The target is the small ribosomal subunit protein bS18 from an unclassified Streptomyces, possibly just one domain of it: MARRHDPHKAVKARPNPLDAAGITYIDYKNTDLLRKFISDRGKIRSRRVTRVSAQQQRRLSRAIKNARAMALLPYRSK

The starting binder was an antibody Fv: VH: EVQLVESGGGLVQPGGSLRLSCAASGFSISSNFIHWVRQSPGKGLEWVARINLSIRLIRYADSVKGRFTISADTSKNTAYLQMNSLRAEDTAIYYCSRAGIVGDQLERYWGQGTLVTVSS VL: DIQMTQSPILLSASVGDRVTITCRASQDISEGVAWYQQRTNGSPRLLIYSASNLFSGVPSRFSGSRSGTDFTLTISSLQPEDEADYYCQQSYSALLTFGAGTKVEIK

Here is the predicted structure of the unmutated complex.
């Protein structure tokens, strides 16, 4: 059945990408996912750009920082 | 209790082979990074290889590429380092190490090491 | 590829002294440095990661800092149990290169 009140697939050009992909767990090891939320220079993108919830943004930021510490993702460059 | 126990070290001639084992307990190796790091008097600490089975990631230091193979057997909760075409400069204490994130906290555990001596 | 030049090679200090060890990276590596301690006959122990983050269970007298490509490990008040070898490691690239190490001795 369609979701109640939420035709998110039809209304916005760019919906919440985590919700659209059905992603509920943000794993620091999933670098293909995490790279979508960092810039070419390795900076974590702001919520204005990522369009995820505040809670999702906090989880993304932590996962990216953990991935950096594990040498899986780049730190930001100059 | 997290433990890592290395074994399989010993004396081997140049050109020979050895397989090191890293038996893990207290955690599953399938979702953790396992590293091999070696230490010699002349070079200090040197990272050798790392594996994570859940994301199918294997990486080697340039000094061992083509000669060493890292692997793991989840049923035995054990990682391995197959070392072929051994050279004198491979003489070192070999450590295995677990690296991971638990509850948003970085965790790092080390075994006690196993000695590999490559000598005629 | 990325070289980590560590200095000094040997440092002798008294209990209570402030001790500073430096690593210089051969290129910009952002905050991608870890610091390890290794006591005689012991395995390496992580102290600092991402240049300045104190690892869990490490005493607060240890700290790390970055200035450009220069990275510093500081022990604010040296204790007898801090006699050890110390290594920096770059964690910026997948090759995880170590510095050559610094031996810290108690006078």
């Amino acid at each position: 059945m369609a979701r109640r009140h939420d035709p998110h697939k039809a209304v916005k050009a760019r919906p919440n990408p985590l919700d659209a992909a059905g992603i509920t767990y943000i794993d620091y090891k999933n670098t293909d996912l995490l790279r979508k939320f960092i810039s070419d220079r390795g900076k974590i993108r702001s919520r204005r750009v990522t369009r995820v919830s505040a809670q999702q943004q906090r989880r993304l930021s932590r996962a990216i920082k953990n991935a950096r510490a594990m040498a899986l993702l780049p730190y930001r460059s100059k | 209790e997290v433990q890592l126990v290395e074994s399989g070290g010993g004396l081997v001639q140049p050109g020979g082979s050895l397989r090191l084992s890293c038996a893990a307990s207290g955690f599953s190796i399938s979702s953790n990074f396992i590293h091999w790091v070696r230490q010699s008097p002349g070079k200090g600490l040197e990272w050798v290889a790392r594996i994570n089975l859940s994301i199918r990631l294997i990486r080697y230091a340039d000094s061992v590429k083509g000669r060493f193979t890292i692997s793991a057997d989840t049923s035995k909760n054990t990682a391995y380092l197959q070392m072929n075409s051994l050279r004198a400069e491979d003489t070192a204490i070999y450590y295995c190490s677990r690296a991971g994130i638990v509850g948003d906290q970085l965790e790092r555990y080390w075994g006690q090491g196993t000695l590999v001596t490559v000598s005629s | 590829d990325i070289q980590m030049t560590q200095s000094p090679i040997l440092l002798s200090a008294s209990v209570g002294d402030r001790v500073t060890i430096t690593c210089r990276a051969s290129q910009d590596i952002s905050e991608g440095v870890a610091w390890y301690q290794q006591r005689t006959n012991g395995s390496p122990r992580l102290l600092i990661y991402s240049a300045s983050n104190l690892f869990s269970g490490v005493p607060s007298r240890f700290s790390g800092s970055r200035s450009g490509t220069d990275f510093t490990l500081t022990i604010s008040s040296l204790q007898p149990e801090d006699e050890a070898d110390y290594y920096c490691q770059q964690s910026y690239s997948a090759l995880l290169t170590f510095g050559a190490g610094t031996k810290v001795e108690i006078k």

Binder residues are marked HC (heavy chain) or LC (light chain), and unmarked residues belong to the target. Numbering runs sequentially along each chain.

At the starting site, HC Phe33 lay against Tyr28, Lys29, Met70 and Leu72, while HC Arg50 hydrogen-bonded to the backbone of Met70 and Ala71. CDR-H3 reached the helical residues Arg62, Asn66 and Met70, and the light chain gathered around Tyr75 in a target loop. All structures and binding outcomes here are computer predictions, not measurements.

## Mutant 1: both chains

HC Ile101→Arg/HC Asp104→Glu/LC Ser50→Arg/LC Leu96→Pro came out behind the starting design in the prediction. It could not be placed reliably on the target. Arginine may have suited neither HC Ile101's spot against Tyr28 and Asn66 nor LC Ser50's beside Tyr75. The start remained the template, the best design so far.

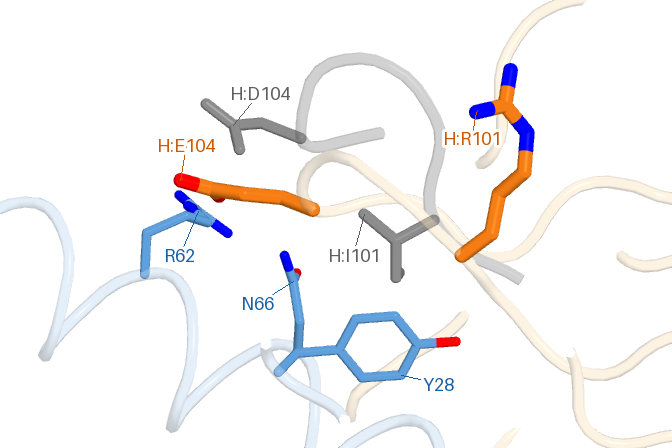
HC Asp104→Glu/HC Ile101→Arg overlaid on the earlier pose near Tyr28, Arg62 and Asn66, with old side chains gray, new ones orange and target residues blue. The close-ups each come from a single predicted structure, whose polar contacts are dashed; the description keeps to bonds found in a majority of the models.

## Mutant 2: shifting charges

HC Asn52→His/HC Arg108→Glu/LC Glu31→Asp/LC Tyr92→Asp gave a predicted gain and became the template. LC Tyr92 had only grazed Tyr75, whereas the compact aspartate fitted against Pro74 and Tyr75 and hydrogen-bonded to the latter's backbone. HC His52 settled against Lys29, and HC Ile101 reached Met70. LC Asp31 kept the Tyr75 contact, and HC Glu108 made no stable contact. Any of the four could have contributed.

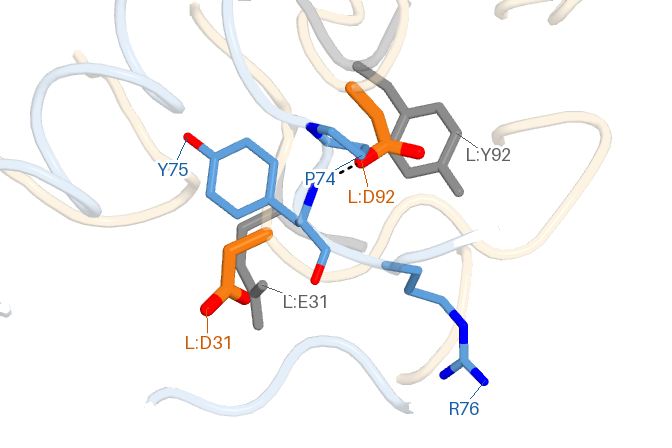
LC Tyr92→Asp/LC Glu31→Asp beside Pro74, Tyr75 and Arg76.

## Mutant 3: an isomer and a glycine

With HC Ile101→Leu/LC Ala94→Gly, predicted affinity fell. No dependable pose emerged. Leucine's different branching may have fitted Tyr28, Asn66 and Met70 less well, or glycine may have loosened CDR-L3 near Ala71.

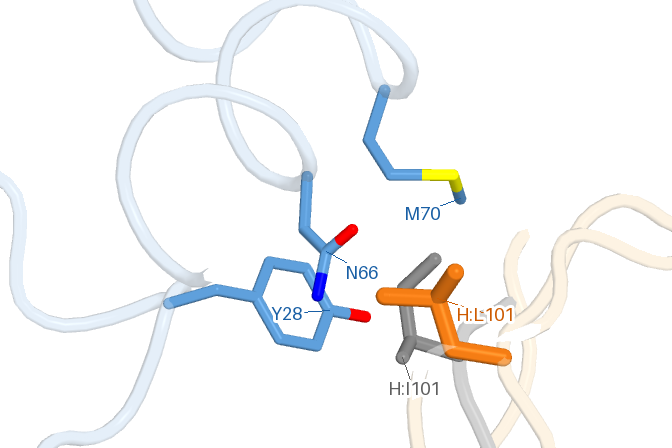
HC Ile101→Leu with Tyr28, Asn66 and Met70.

## Mutant 4: around Met70 and Leu72

HC Leu57→Tyr/HC Ala99→Gln was expected to be a stronger binder, and both substitutions were kept. The tyrosine rested on Leu72, which the leucine had hardly reached, while glutamine preserved alanine's contact with Met70. The larger side chains plausibly covered this hydrophobic patch more fully.

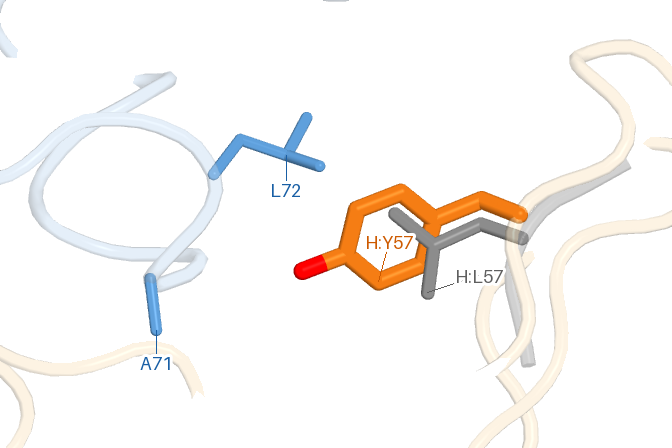
HC Leu57→Tyr beside Ala71 and Leu72.

## Mutant 5: two rings and a valine

HC Tyr57→Phe/HC Gln99→Val/LC Ser91→Tyr brought a large predicted loss. The heavy chain positions still met Leu72 and Met70. LC Tyr91 pressed against Arg68, Ala69, Ala71 and Tyr75 and hydrogen-bonded to Tyr75, well beyond serine's light touch, but LC Tyr49 lost Ala69. Crowding is possible, though the contacts do not explain so large a drop.

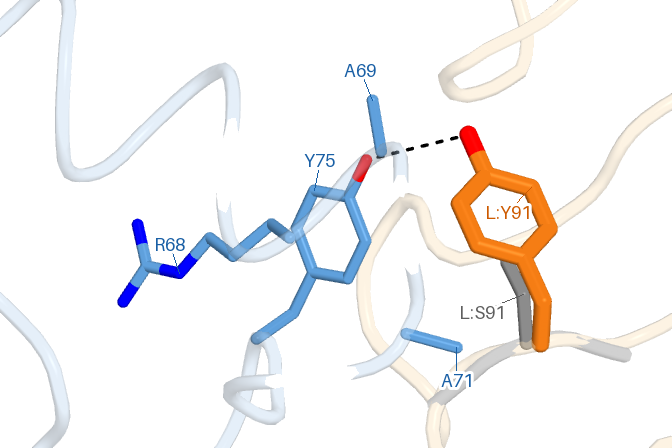
LC Ser91→Tyr among Arg68, Ala69, Ala71 and Tyr75.

## Mutant 6: two aspartates

HC Asp104→Gly/LC Asp92→Tyr was expected to bind more weakly than the template. Glycine gave up a salt bridge to Arg62. Tyrosine only brushed Tyr75, where aspartate had contacted Pro74 and hydrogen-bonded to the backbone of Tyr75 and Arg76. Either missing carboxylate could have been responsible.

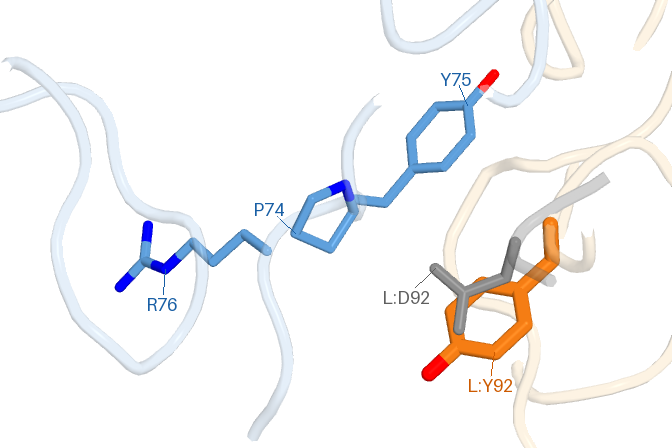
LC Asp92→Tyr with Pro74, Tyr75 and Arg76.

## Mutant 7: across three loops

Predicted affinity fell sharply with HC Asp104→Leu/LC Ile29→Asp/LC Ser50→Leu/LC Asn53→Trp. The binding mode was uncertain, but leucine side chains could supply neither HC Asp104's salt bridge to Arg62 nor LC Ser50's hydrogen bond to Tyr75. The other two positions had made little or no target contact.

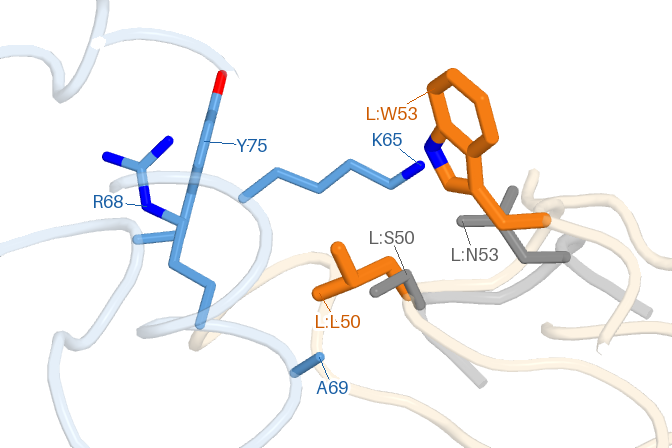
LC Ser50→Leu/LC Asn53→Trp near Lys65, Arg68, Ala69 and Tyr75.

## Mutant 8: opposite the arginines

HC Asp104→Tyr/LC Asp28→Arg came out far behind in the prediction, without a reliable pose. In the template, these aspartates formed salt bridges to Arg62 and Arg76, respectively. Removing both and putting a positive charge near Arg76 probably made a poor match for this basic surface.

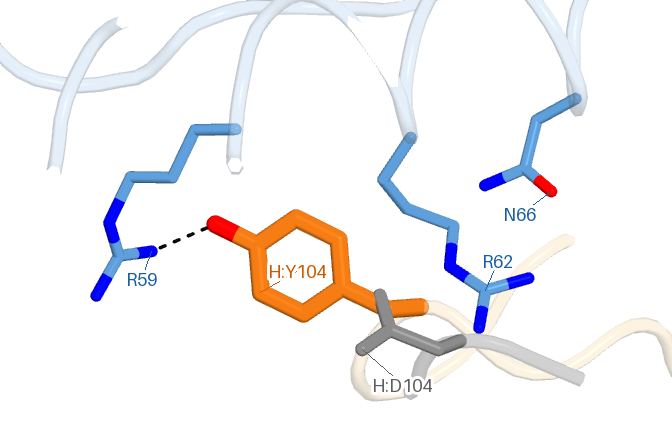
HC Asp104→Tyr near Arg59, Arg62 and Asn66.

## Mutant 9: earlier residues revisited

LC Asp31→Glu/LC Asp92→Tyr restored two starting residues, for a predicted loss. LC Glu31 still lay against Tyr75, but LC Tyr92 again lacked the Pro74 contact and the backbone hydrogen bonds. That makes LC position 92 the likelier cause, although it was not changed alone.

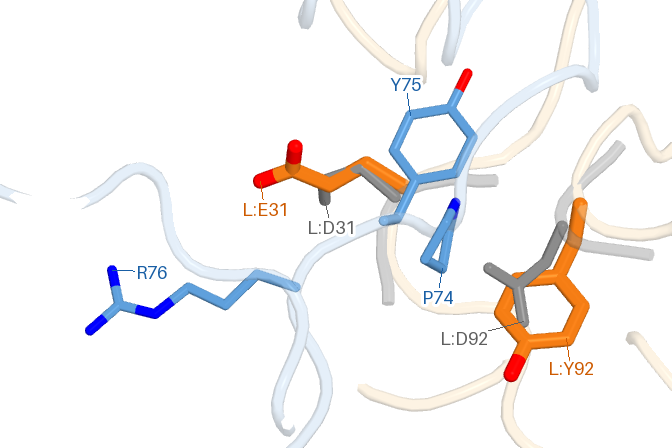
LC Asp92→Tyr/LC Asp31→Glu beside Pro74, Tyr75 and Arg76.

## Mutant 10: methionine and glycine

Predicted affinity rose with HC Ile101→Met/LC Ser30→Gly, making this the new template. Methionine met Tyr28, Asn66 and Met70 as isoleucine had, and HC Asp104 gained a hydrogen bond to Asn66. Glycine largely gave up serine's contacts with Tyr75 and Arg76. Flexible methionine may have fitted more comfortably, but the contacts offer no clear explanation.

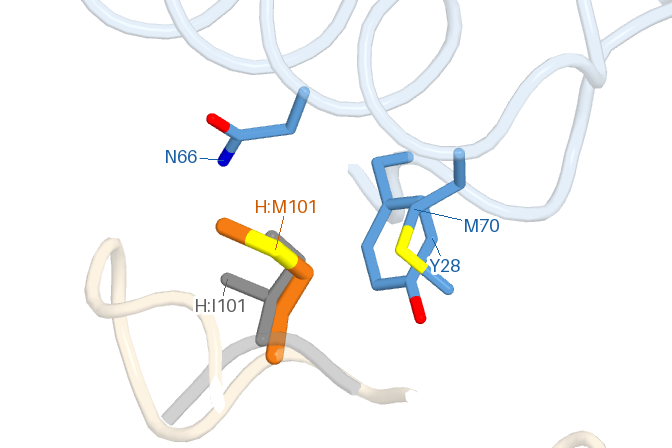
HC Ile101→Met with Tyr28, Asn66 and Met70.

## Mutant 11: around Tyr75

LC Gly30→Ala/LC Asp31→Glu/LC Gly32→Tyr/LC Ser50→Tyr was expected to be a much weaker binder. LC Tyr32 reached Arg68, Ala69 and Tyr75, and LC Tyr50 reached Lys65, Asn66 and Ala69. However, Tyr75 lost its contact with LC position 31 and its hydrogen bond to LC position 50, and LC Asp92 slipped off Pro74. The added bulk seems to have displaced a better arrangement.

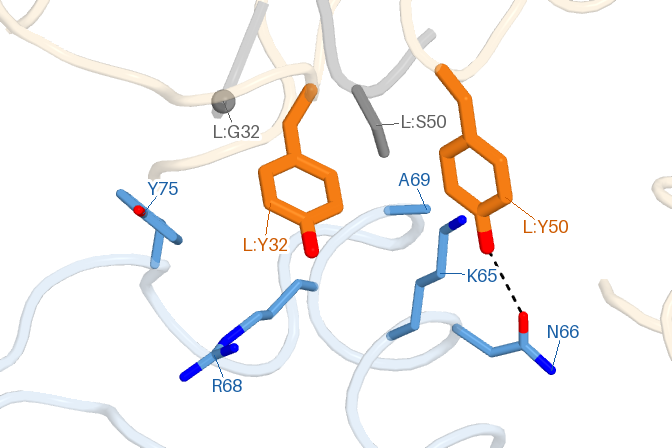
LC Ser50→Tyr/LC Gly32→Tyr among Lys65, Asn66, Arg68, Ala69 and Tyr75.

## Mutant 12: aromatics for acids

LC Asp31→Phe/LC Asp92→Trp produced a large predicted loss. Phenylalanine made less contact with Tyr75 than aspartate had. Tryptophan lay against Pro74 and Tyr75 but lacked the hydrogen bonds to the Tyr75 and Arg76 backbone, suggesting that aromatic surface could not replace those polar interactions.

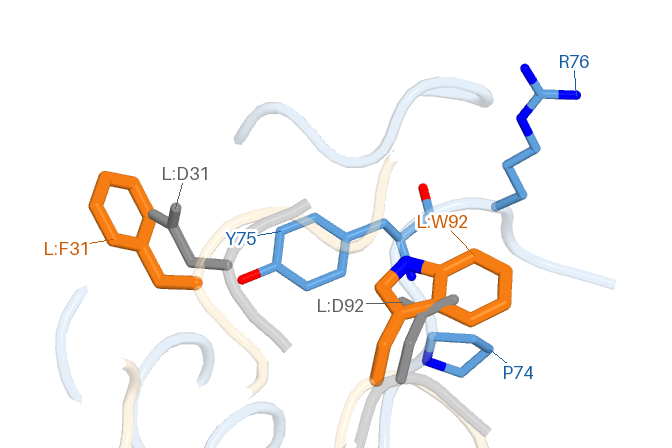
LC Asp92→Trp/LC Asp31→Phe beside Pro74, Tyr75 and Arg76.

## Mutant 13: the heavy chain loops

HC Arg50→His/HC Tyr57→Ile/HC Asp104→Trp fell far behind the template in the prediction, and its placement was uncertain. Histidine was probably too short to copy arginine's hydrogen bonds to the Met70 and Ala71 backbone. The ring on Leu72 and the acid near Arg59, Arg62 and Asn66 were also gone.

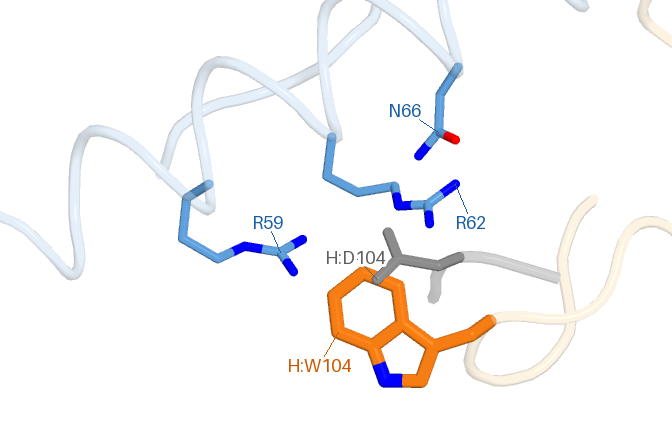
HC Asp104→Trp overlaid on the template's pose near Arg59, Arg62 and Asn66.

## Mutant 14: neighbors in CDR-L1

With LC Asp31→Asn/LC Gly32→Arg, predicted affinity dropped steeply. Both original residues had sat by Tyr75, the glycine only just touching it. No trustworthy pose emerged, but removing an acid and adding a bulky cation may have been unfavorable near Arg68 and Arg76.

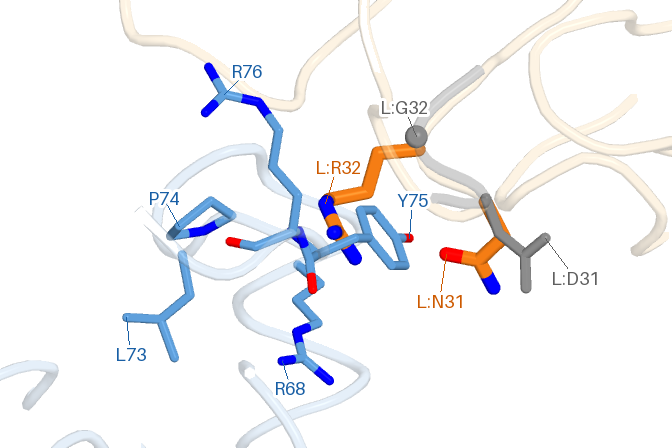
LC Gly32→Arg/LC Asp31→Asn overlaid on the template's pose near Arg68, Pro74, Tyr75 and Arg76.

## Mutant 15: CDR-H3 and CDR-L2

HC Gly100→Thr/HC Leu106→Ile/LC Phe55→Ala came out ahead in the prediction and was carried forward. HC Ile106 nestled against Ala69 and Met70, where leucine had only skimmed Met70, and LC Asp92 gained contact with Ser77. HC Thr100 stayed peripheral, and LC Ala55 made no stable contact. Closer hydrophobic packing is a plausible reason, though no substitution was tested separately.

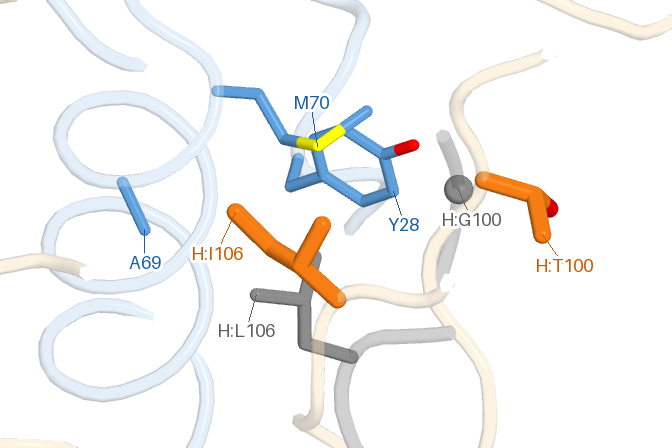
HC Leu106→Ile/HC Gly100→Thr with Tyr28, Ala69 and Met70.

## Mutant 16: within CDR-L3

LC Ser91→Thr/LC Ala94→Ser left predicted affinity essentially unchanged, so the template stayed. Both positions touched the target only lightly around Ala71, before and after. Arg76 lost its salt bridge to LC Asp28 but also its closeness to the like-charged LC Arg66, changes that may have offset each other.

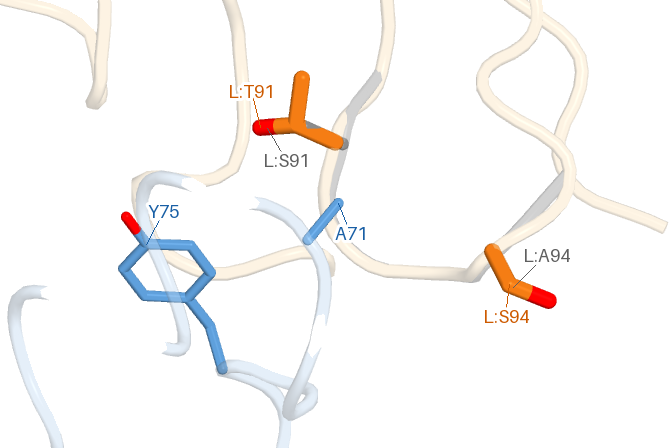
LC Ser91→Thr/LC Ala94→Ser near Ala71 and Tyr75.

## Mutant 17: both CDR3 loops

HC Met101→Ile/LC Asp92→Phe was expected to be a weaker binder. Isoleucine kept methionine's partners. Phenylalanine contacted only Tyr75, whereas aspartate had spanned Pro74 to Ser77 and hydrogen-bonded along the backbone. LC Asp28 also lost its salt bridge to Arg76, so the light chain substitution seems the likelier cause.

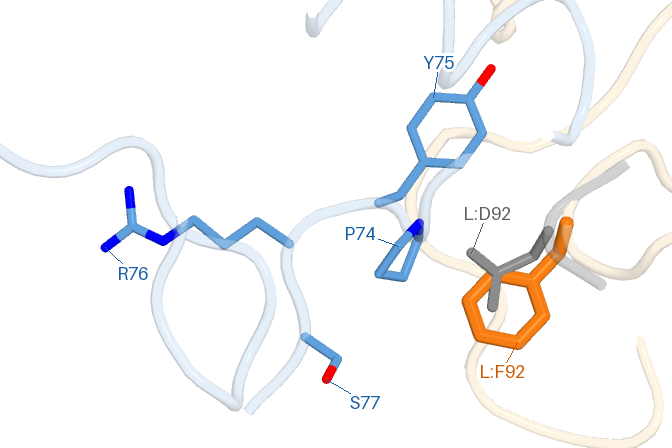
LC Asp92→Phe beside Pro74, Tyr75, Arg76 and Ser77.

## What the predictions favor

Mutant 15 was the best overall and came out far ahead of the start in the prediction. It combined the substitutions of mutants 2, 4, 10 and 15: VH: EVQLVESGGGLVQPGGSLRLSCAASGFSISSNFIHWVRQSPGKGLEWVARIHLSIRYIRYADSVKGRFTISADTSKNTAYLQMNSLRAEDTAIYYCSRQTMVGDQIEEYWGQGTLVTVSS VL: DIQMTQSPILLSASVGDRVTITCRASQDIGDGVAWYQQRTNGSPRLLIYSASNLASGVPSRFSGSRSGTDFTLTISSLQPEDEADYYCQQSDSALLTFGAGTKVEIK

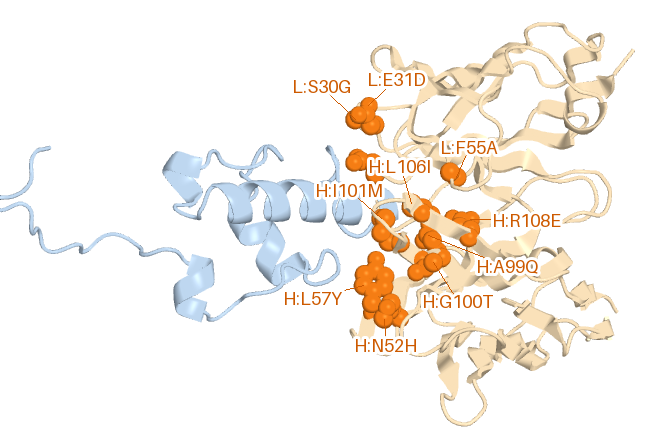
The final complex, with the target pale blue, the binder pale orange and side chains that differ from the start as orange spheres.

On the heavy chain side, the predictions favor close, largely nonpolar packing around Met70 and Leu72. HC Phe33 and HC Tyr57 supplied aromatic rings, joined by HC Met101, HC Ile106 and the polar HC Gln99. HC His52 and HC Ile55 covered Lys29, while the long HC Arg50 donated hydrogen bonds to the target backbone.

They also favor short acidic side chains around that patch: HC Asp104 facing Arg62 and Asn66, LC Asp28 facing Arg76, and LC Asp92 along the backbone from Tyr75 to Ser77. Beside Tyr75 itself, small polar residues such as LC Asp31 and LC Ser50 were preferred.

Although substitutions always came in groups, the predictions argue against replacing HC Asp104, putting an aromatic at LC position 92, adding positive charge to CDR-L1, or placing bulky residues at LC positions 32, 50 and 91, even where they make new contacts.